Designing a minibinder against a DUF3347 protein

A loop methionine, with a long, flexible, nonpolar side chain, was the most distinctive residue of this site. It belonged to the target, a DUF3347 domain-containing protein from Bacteroidota. The binder was a helical minibinder of 64 residues. All structures and outcomes below were model predictions, and none was tested experimentally.

Target sequence: MTCKIFHNYQQIRSALTNLDASAVVTAAVNLVESLSEGSPEMKSMALAMANTDDIEKQRGRFSQFTQKVEPLFKESITGGAIYKQFCPMAFNNMGGYWLSDVSEIKNPYYGEKMLKCGKVTETIEK

Starting binder: MSKFQRELRKYLLEKIKESGNLNPKPEEVYAWAQEYKELKGAPDDESEIQDVVYDIVQEYRRLQ

The binder's second and third helices faced the target's loops, one stretch running from Pro88 to Asn93 and including that methionine, Met89, and another from Tyr110 to Gly118. Residues numbered 88 or higher below belong to the target, and all others to the binder. Each step made substitutions in the baseline, the best design up to that point, and was compared with it.

Step 1. Tyr30 was changed to Pro, Val57 to Leu and Arg61 to Glu. Tyr30 had rested against the target's Lys113 and Met114. Val57 and Arg61 had touched Asn93, and Arg61 had hydrogen-bonded to the backbone of Asn92. Given these substitutions, the binder was predicted to bind far worse, and no reliable complex emerged. Proline may have disturbed the second helix, though any of the three could have been responsible.

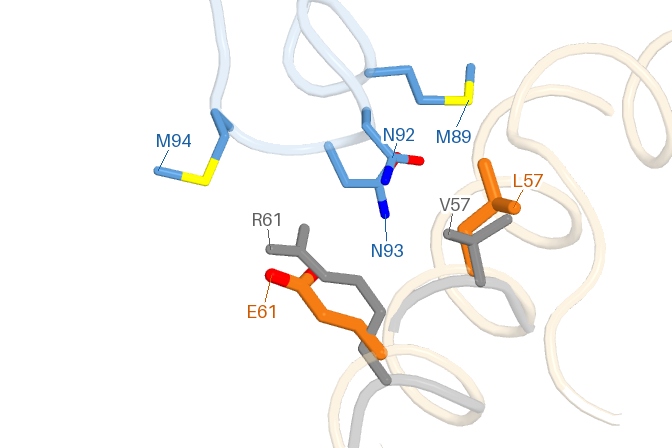
Arg61 to Glu and Val57 to Leu, laid onto the earlier design's pose near target Met89, Asn92 and Asn93, with old side chains gray, new ones orange and target residues blue. Each close-up shows one of several predicted models, with close polar atoms joined by dashes; some don't hold up in repeat predictions, and the text doesn't count them.

Step 2. Gln58 became Lys and Arg61 became Leu. The glutamine had hydrogen-bonded to the target's Asn93, and the arginine to the backbone of Asn92. Once both were replaced, the binder was expected to grip far more loosely than the baseline. Its position on the target was uncertain. Leucine's side chain cannot form hydrogen bonds, which may have mattered beside these asparagines.

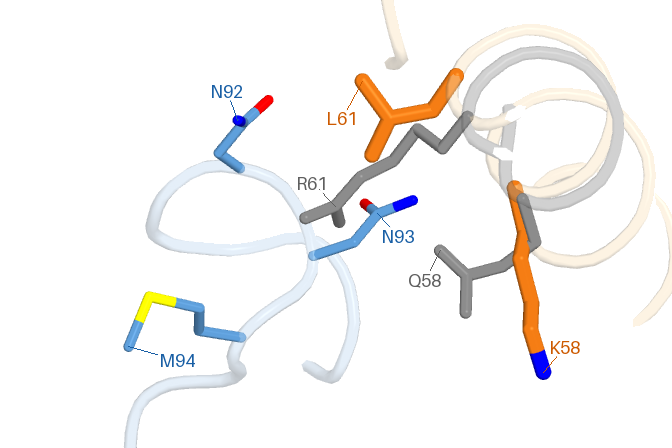
Arg61 to Leu and Gln58 to Lys near target Asn92 and Asn93.

Step 3. The substitutions were Gln50 to Trp, Gln58 to Thr and Arg61 to Asn. Gln50 had lain against the target's Met89 and Cys117 and hydrogen-bonded to the Lys116 backbone, while the other two had bonded to Asn93 and Asn92, respectively. The variant ranked far below the baseline in predicted binding and could not be placed with confidence. Tryptophan's bulk or the shorter reach at 58 and 61 could have explained this.

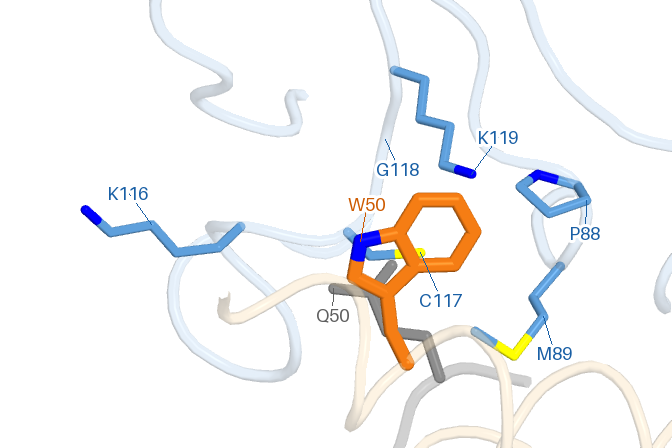
Gln50 to Trp near target Met89, Lys116 and Cys117.

Step 4. Pro26 was changed to Asn and Tyr30 to Phe, both in the second helix. The proline had nestled against the target's Met89 and Asn92, and the tyrosine against Lys113 and Met114. Predicted binding strength shrank sharply, leaving no dependable arrangement to inspect. Losing proline's rigid, nonpolar ring or tyrosine's hydroxyl might each have been costly.

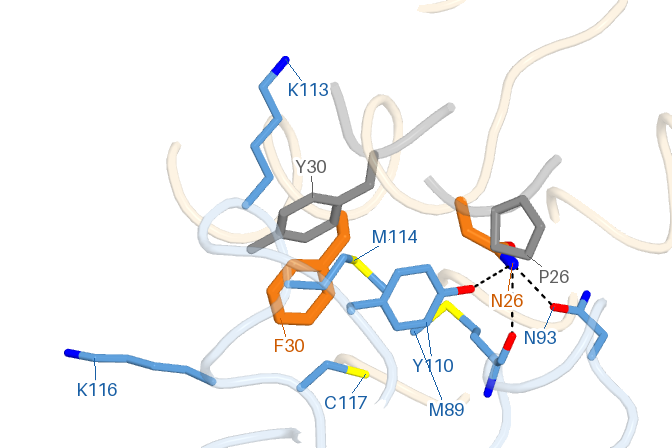
Pro26 to Asn and Tyr30 to Phe near target Met89, Lys113 and Met114.

Step 5. Tyr54, in the third helix, was changed to Glu. It had covered the target's Pro88, Met89 and Asn93 and made a backbone hydrogen bond to Asn93. Per the model, binding moved steeply downward, and the complex was poorly defined. A broad aromatic ring suits proline and methionine surfaces, whereas a carboxylate there would probably have shed water with little in return.

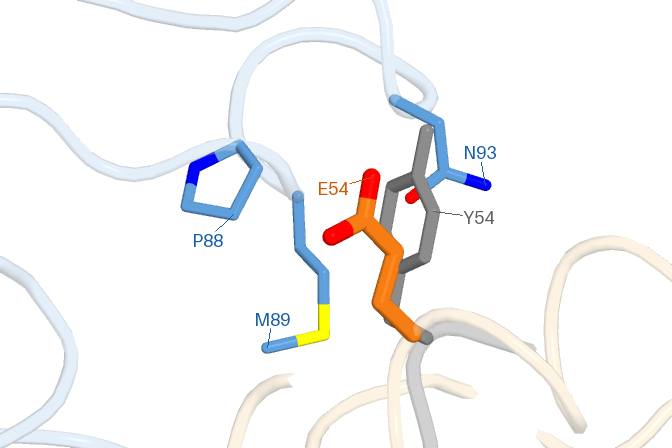
Tyr54 to Glu near target Pro88, Met89 and Asn93.

Step 6. Arg61 was changed to Gln. The arginine had hydrogen-bonded to the backbone of the target's Asn92 and leaned on Asn93. Given glutamine, the binder was predicted to bind better, and this became the baseline. Gln61 kept the backbone bond but not the Asn93 packing, and Tyr30 lost contact with Lys113. The contacts did not explain the gain, although a neutral amide with sufficient reach may have suited this uncharged, polar edge.

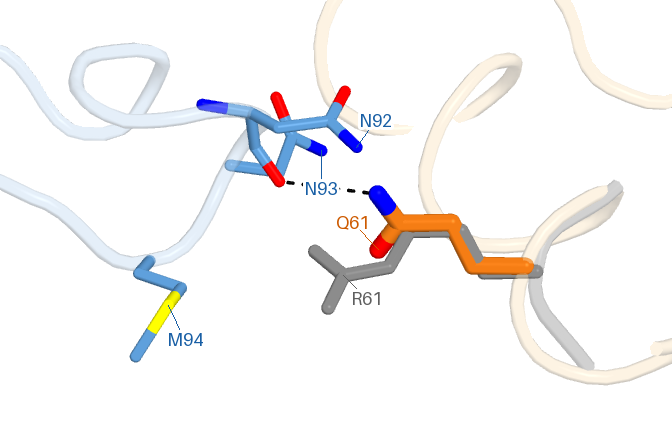
Arg61 to Gln near target Asn92 and Asn93.

Step 7. Lys25 became Tyr, Gln50 became Asn and Val57 became Thr. Lys25, in a binder loop, had grazed the target's Asn92. Gln50 had met Met89, Cys117 and the Lys116 backbone, and Val57 had met Asn93. Once these were made, the modelled grip was looser than the baseline's. Tyr25 lay against Asn92, Thr57 hydrogen-bonded to Asn93, and Gln61 traded its backbone bond for other bonds to Asn92 and Asn93. However, Asn50 reached only Met89, and Tyr54 lost its backbone bond. The new polar contacts apparently did not repay those losses.

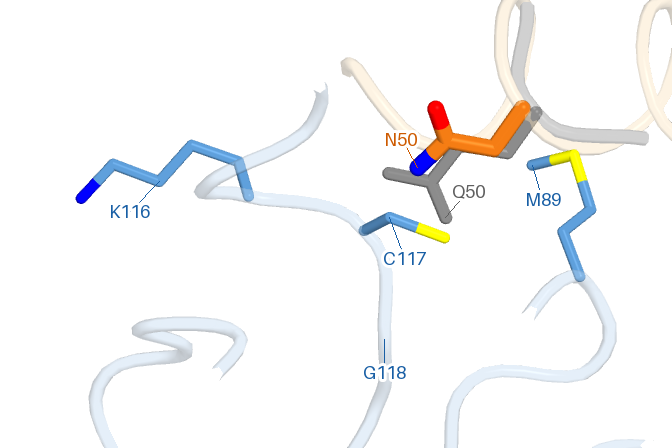
Gln50 to Asn near target Met89, Lys116 and Cys117.

Step 8. Trp32 was changed to Leu and Val53 to Ala. Trp32 had made no lasting contact with the target, whereas Val53 had pressed on Met89. With this pair, the binder ranked above the baseline in predicted binding, and both were carried forward. Ala53 still touched Met89, and Leu32 stayed off the interface. Tyr30 gained contact with Cys117, while Gln50 left Met89. The smaller alanine may have let the helices settle around the methionine, but its effect could not be separated from that of Leu32.

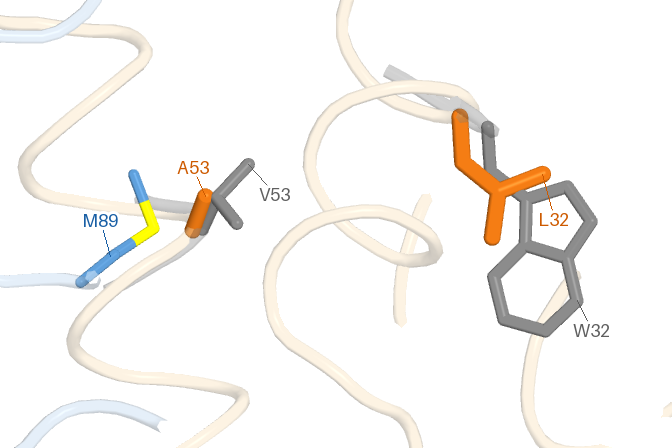
Val53 to Ala and Trp32 to Leu, with target Met89.

Step 9. Glu27 became Tyr and Glu38 became Lys. Glu27 had rested on the target's Tyr110, and Glu38 had no regular partner on the target. Predicted binding strength persisted at about the same level, so the baseline was unchanged. Tyr27 lay against Lys113 and Met114 instead of Tyr110, and Lys38 found no steady contact. One patch of packing seemed to have been exchanged for another of similar value.

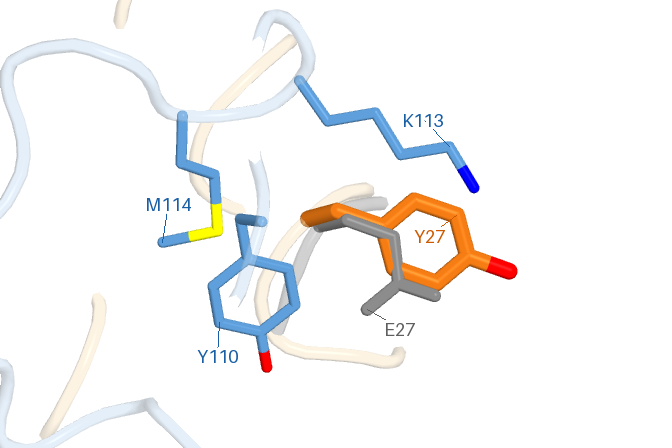
Glu27 to Tyr near target Tyr110, Lys113 and Met114.

Step 10. The substitutions were Gln50 to His, Val57 to Tyr and Gln58 to Leu. By now Gln50 touched the target's Cys117 and hydrogen-bonded to the backbones of Lys116 and Gly118. Val57 sat on Asn93, which Gln58 only brushed. Per the model, binding fell a long way, with no trustworthy placement. Crowding by the large ring at 57 was one plausible cause among several.

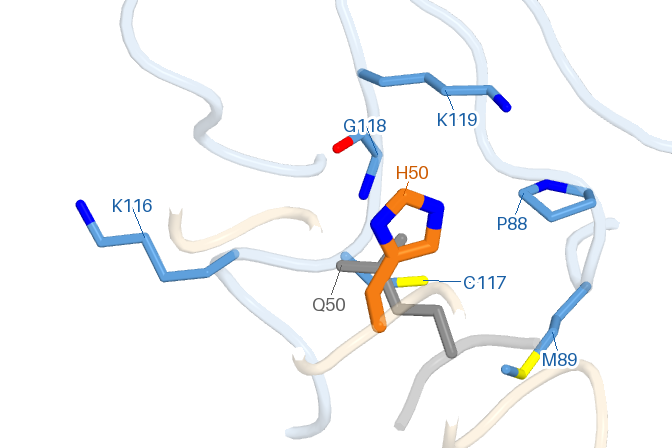
Gln50 to His near target Lys116, Cys117 and Gly118.

Step 11. Tyr30 was changed to Phe and Val57 to Ala. In this baseline Tyr30 contacted the target's Met89, Met114 and Cys117, and Val57 contacted Asn93. Given both, the binder was predicted to bind far worse and settled into no clear position. Phe30 had now appeared in two large losses, hinting that the hydroxyl mattered, but alanine might equally have left a gap over Asn93.

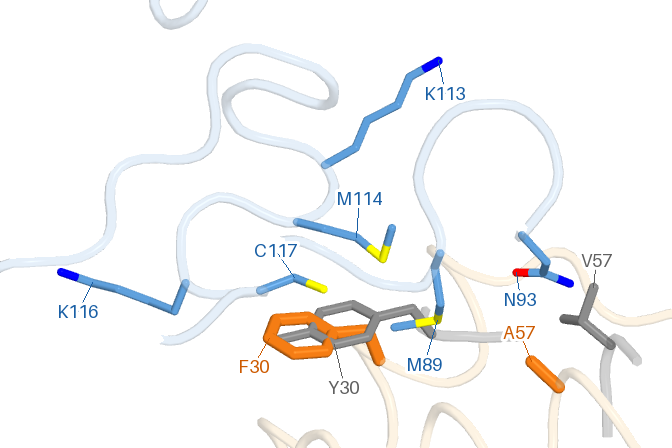
Tyr30 to Phe and Val57 to Ala near target Met89, Asn93, Met114 and Cys117.

Step 12. Gln58, which only skimmed the target's Asn93, became Arg. Once this was made, the binder was expected to grip about as tightly as the baseline, and glutamine stayed. Arg58 hardly reached Asn93 either. The position was probably exposed enough in this design to accept another long polar side chain.

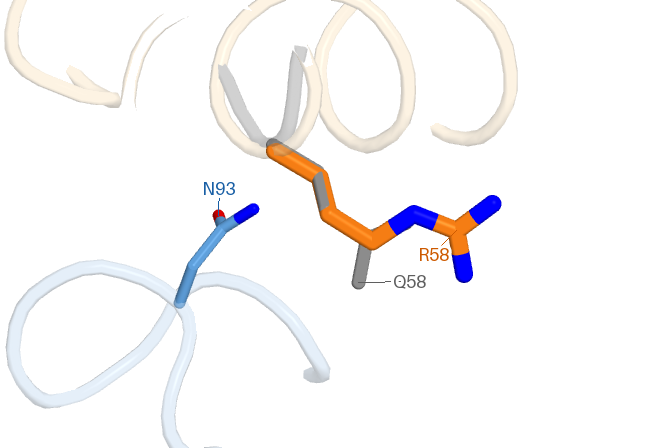
Gln58 to Arg near target Asn93.

Step 13. Val57, resting on the target's Asn93, was changed to Ile. With isoleucine, the binder ranked far below the baseline in predicted binding. Ile57 kept the Asn93 contact and also reached Met89, so the contacts alone did not account for the loss. One extra carbon may have been enough to spoil a close fit.

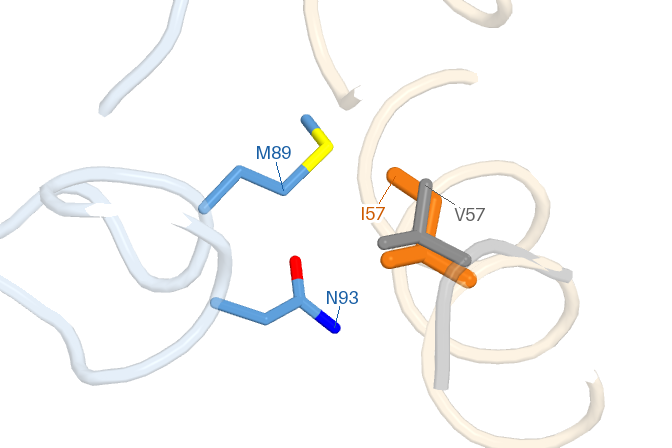
Val57 to Ile near target Met89 and Asn93.

Step 14. Lys25 became Glu and Tyr54 became Arg. The lysine had just reached the target's Asn92, while the tyrosine had spanned Pro88, Met89 and Asn93. Computed binding strength shrank greatly, and no convincing complex formed. In light of step 5, loss of the aromatic ring was the likelier cause, though Glu25 could have contributed.

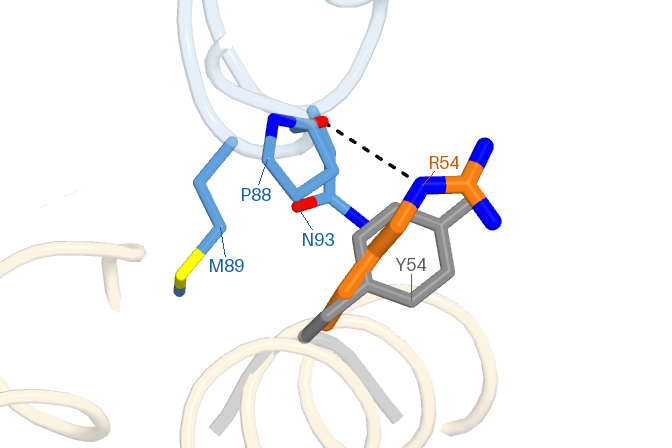
Tyr54 to Arg near target Pro88, Met89 and Asn93.

Step 15. Glu27 was changed to Tyr, Pro43 to Glu and Gln50 to Ile. Glu27 had touched the target's Tyr110, and Pro43, in a loop, had no steady target contact. Gln50 had touched Cys117 and bonded to the Lys116 and Gly118 backbones. Per the model, binding moved upward, and all three entered the baseline. Tyr27 lay on Lys113 and Met114, and Glu43 stayed clear of the target. Ile50 fitted against Pro88, Cys117 and Gly118, and the binder's Asp51 gained a salt bridge to Lys119, on a target strand. Branched nonpolar packing and the new charge pair may have outweighed the lost hydrogen bonds, but no substitution was tested alone.

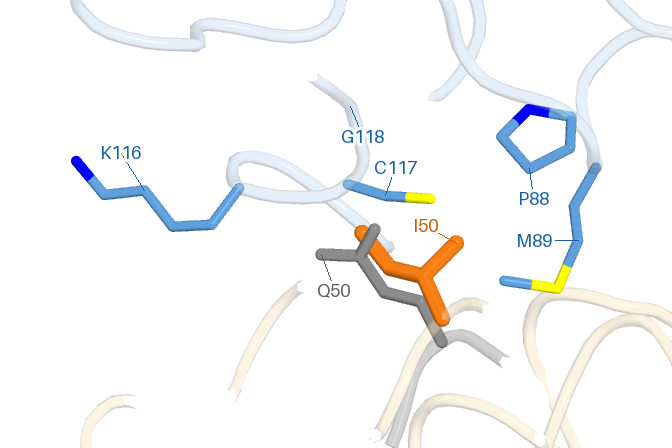
Gln50 to Ile near target Pro88, Cys117 and Gly118.

Step 16. Val57, still seated on the target's Asn93, became Asn. Given asparagine, the binder was predicted to bind far worse. Asn57 made only glancing contact with Met89 and Asn93, and Pro26 came away from Asn92, although Ile50 gained contact with Lys119 and Gln61 gained a hydrogen bond to Asn92. Together with step 13, this suggested that the spot needed valine's particular size and shape.

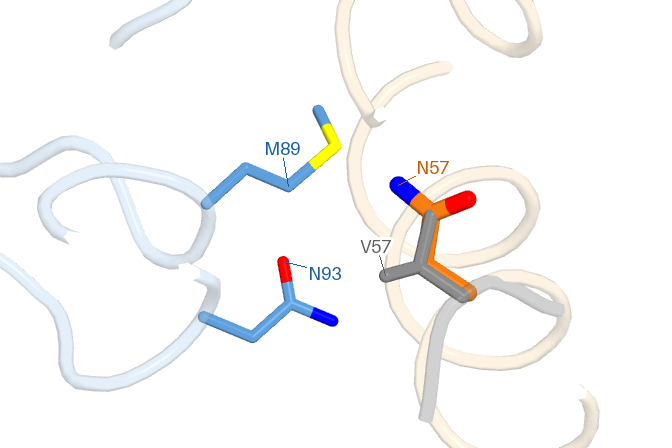
Val57 to Asn near target Met89 and Asn93.

Step 17. The substitutions were Lys25 to Met, Glu46 to Gln and Tyr54 to Asp. Lys25 and Glu46 had only grazed the target's Asn92 and Lys116, respectively, whereas Tyr54 had covered Pro88, Met89 and Asn93. Once these were made, the predicted grip was far looser, and the binder's placement was unreliable. Putting a charge in place of the ring at 54 was again the leading suspect.

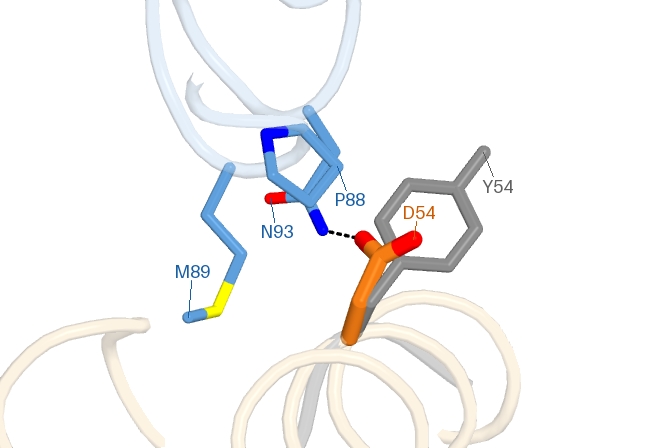
Tyr54 to Asp near target Pro88, Met89 and Asn93.

Step 18. Lys25 became Arg, Tyr27 became Arg and Glu46 became Asp. Tyr27 had lain across the target's Lys113 and Met114, while Lys25 and Glu46 had brushed Asn92 and Lys116. The variant ranked far below the baseline in predicted binding. Arg25 hydrogen-bonded to Asn92 and Asp46 met Lys116, but Arg27 kept only Lys113. Losing the Met114 contact and placing a positive charge beside a lysine may have outweighed those additions.

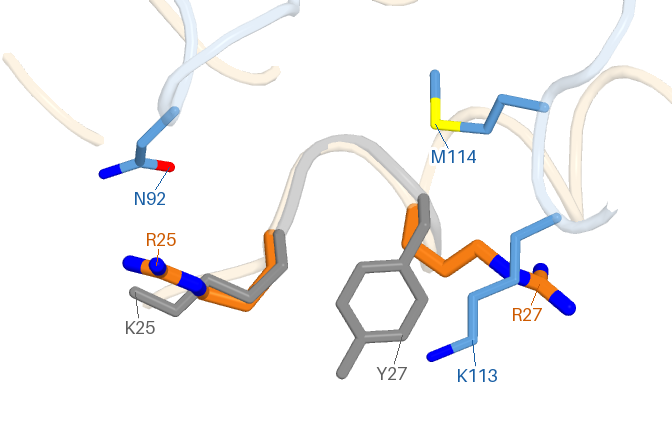
Tyr27 to Arg and Lys25 to Arg near target Asn92, Lys113 and Met114.

Step 19. Pro26, which had rested against the target's Met89 and Asn92, was changed to Asp. Predicted binding strength shrank markedly. Asp26 instead touched and hydrogen-bonded to Tyr110, while Val57 lost Asn93 and Gln61 lost its bond to the Asn92 backbone. Consistent with step 4, proline's compact ring seemed to help seat the binder, with effects extending to the third helix.

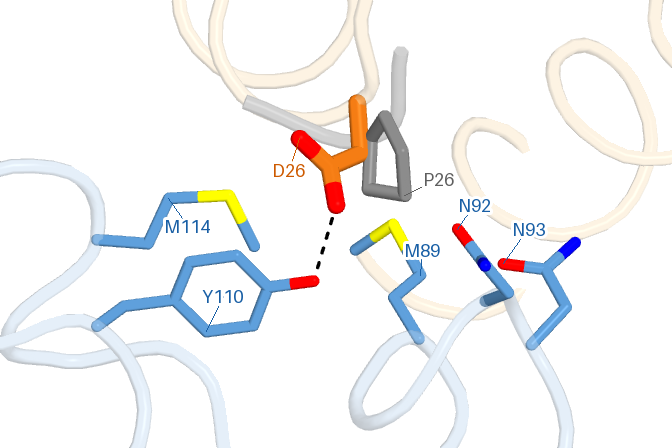
Pro26 to Asp near target Met89, Asn92 and Tyr110.

The best design overall came from step 15. It carried Glu27 to Tyr, Trp32 to Leu, Pro43 to Glu, Gln50 to Ile, Val53 to Ala and Arg61 to Gln. It was predicted to bind far better than the starting binder, with a confidently modelled interface.

Final binder: MSKFQRELRKYLLEKIKESGNLNPKPYEVYALAQEYKELKGAEDDESEIIDVAYDIVQEYQRLQ

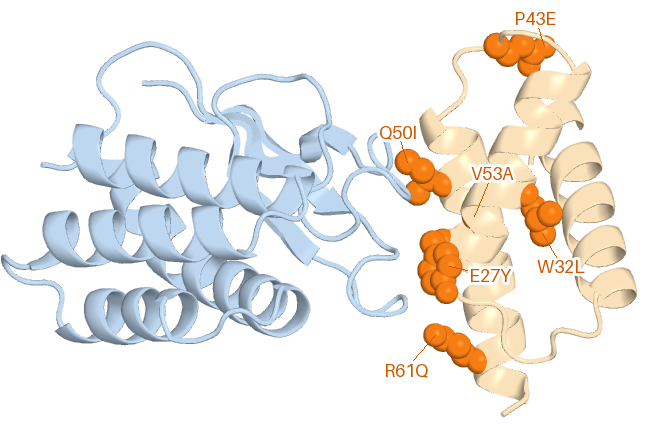
The final complex, with the target pale blue, the binder pale orange and the side chains that differ from the start as orange spheres.

For this target, the predictions favored nonpolar packing around Met89, supplied by a rigid Pro26, a small Ala53 and an aromatic Tyr54 that also covered Pro88 and Asn93. They favored valine at 57 against Asn93, and a neutral glutamine at 61 bonded to the Asn92 backbone. Along the other target loop, the best design placed Tyr27 on Lys113 and Met114, Tyr30 on Met114 and Cys117, and Ile50 on Pro88, Cys117 and Gly118, with the acidic Asp51 paired to Lys119. Support for Tyr27, Tyr30, Ile50 and Ala53 came only from combined substitutions, and Asp51 was never varied. Position 58 tolerated either glutamine or arginine.

The predictions argued against charged residues at 54, aspartate at 26, and even modest departures from valine at 57. Less directly, they disfavored replacing Tyr30 or putting arginine at 27. An added hydrogen bond or contact was no guarantee of better predicted binding, particularly when existing packing was given up for it.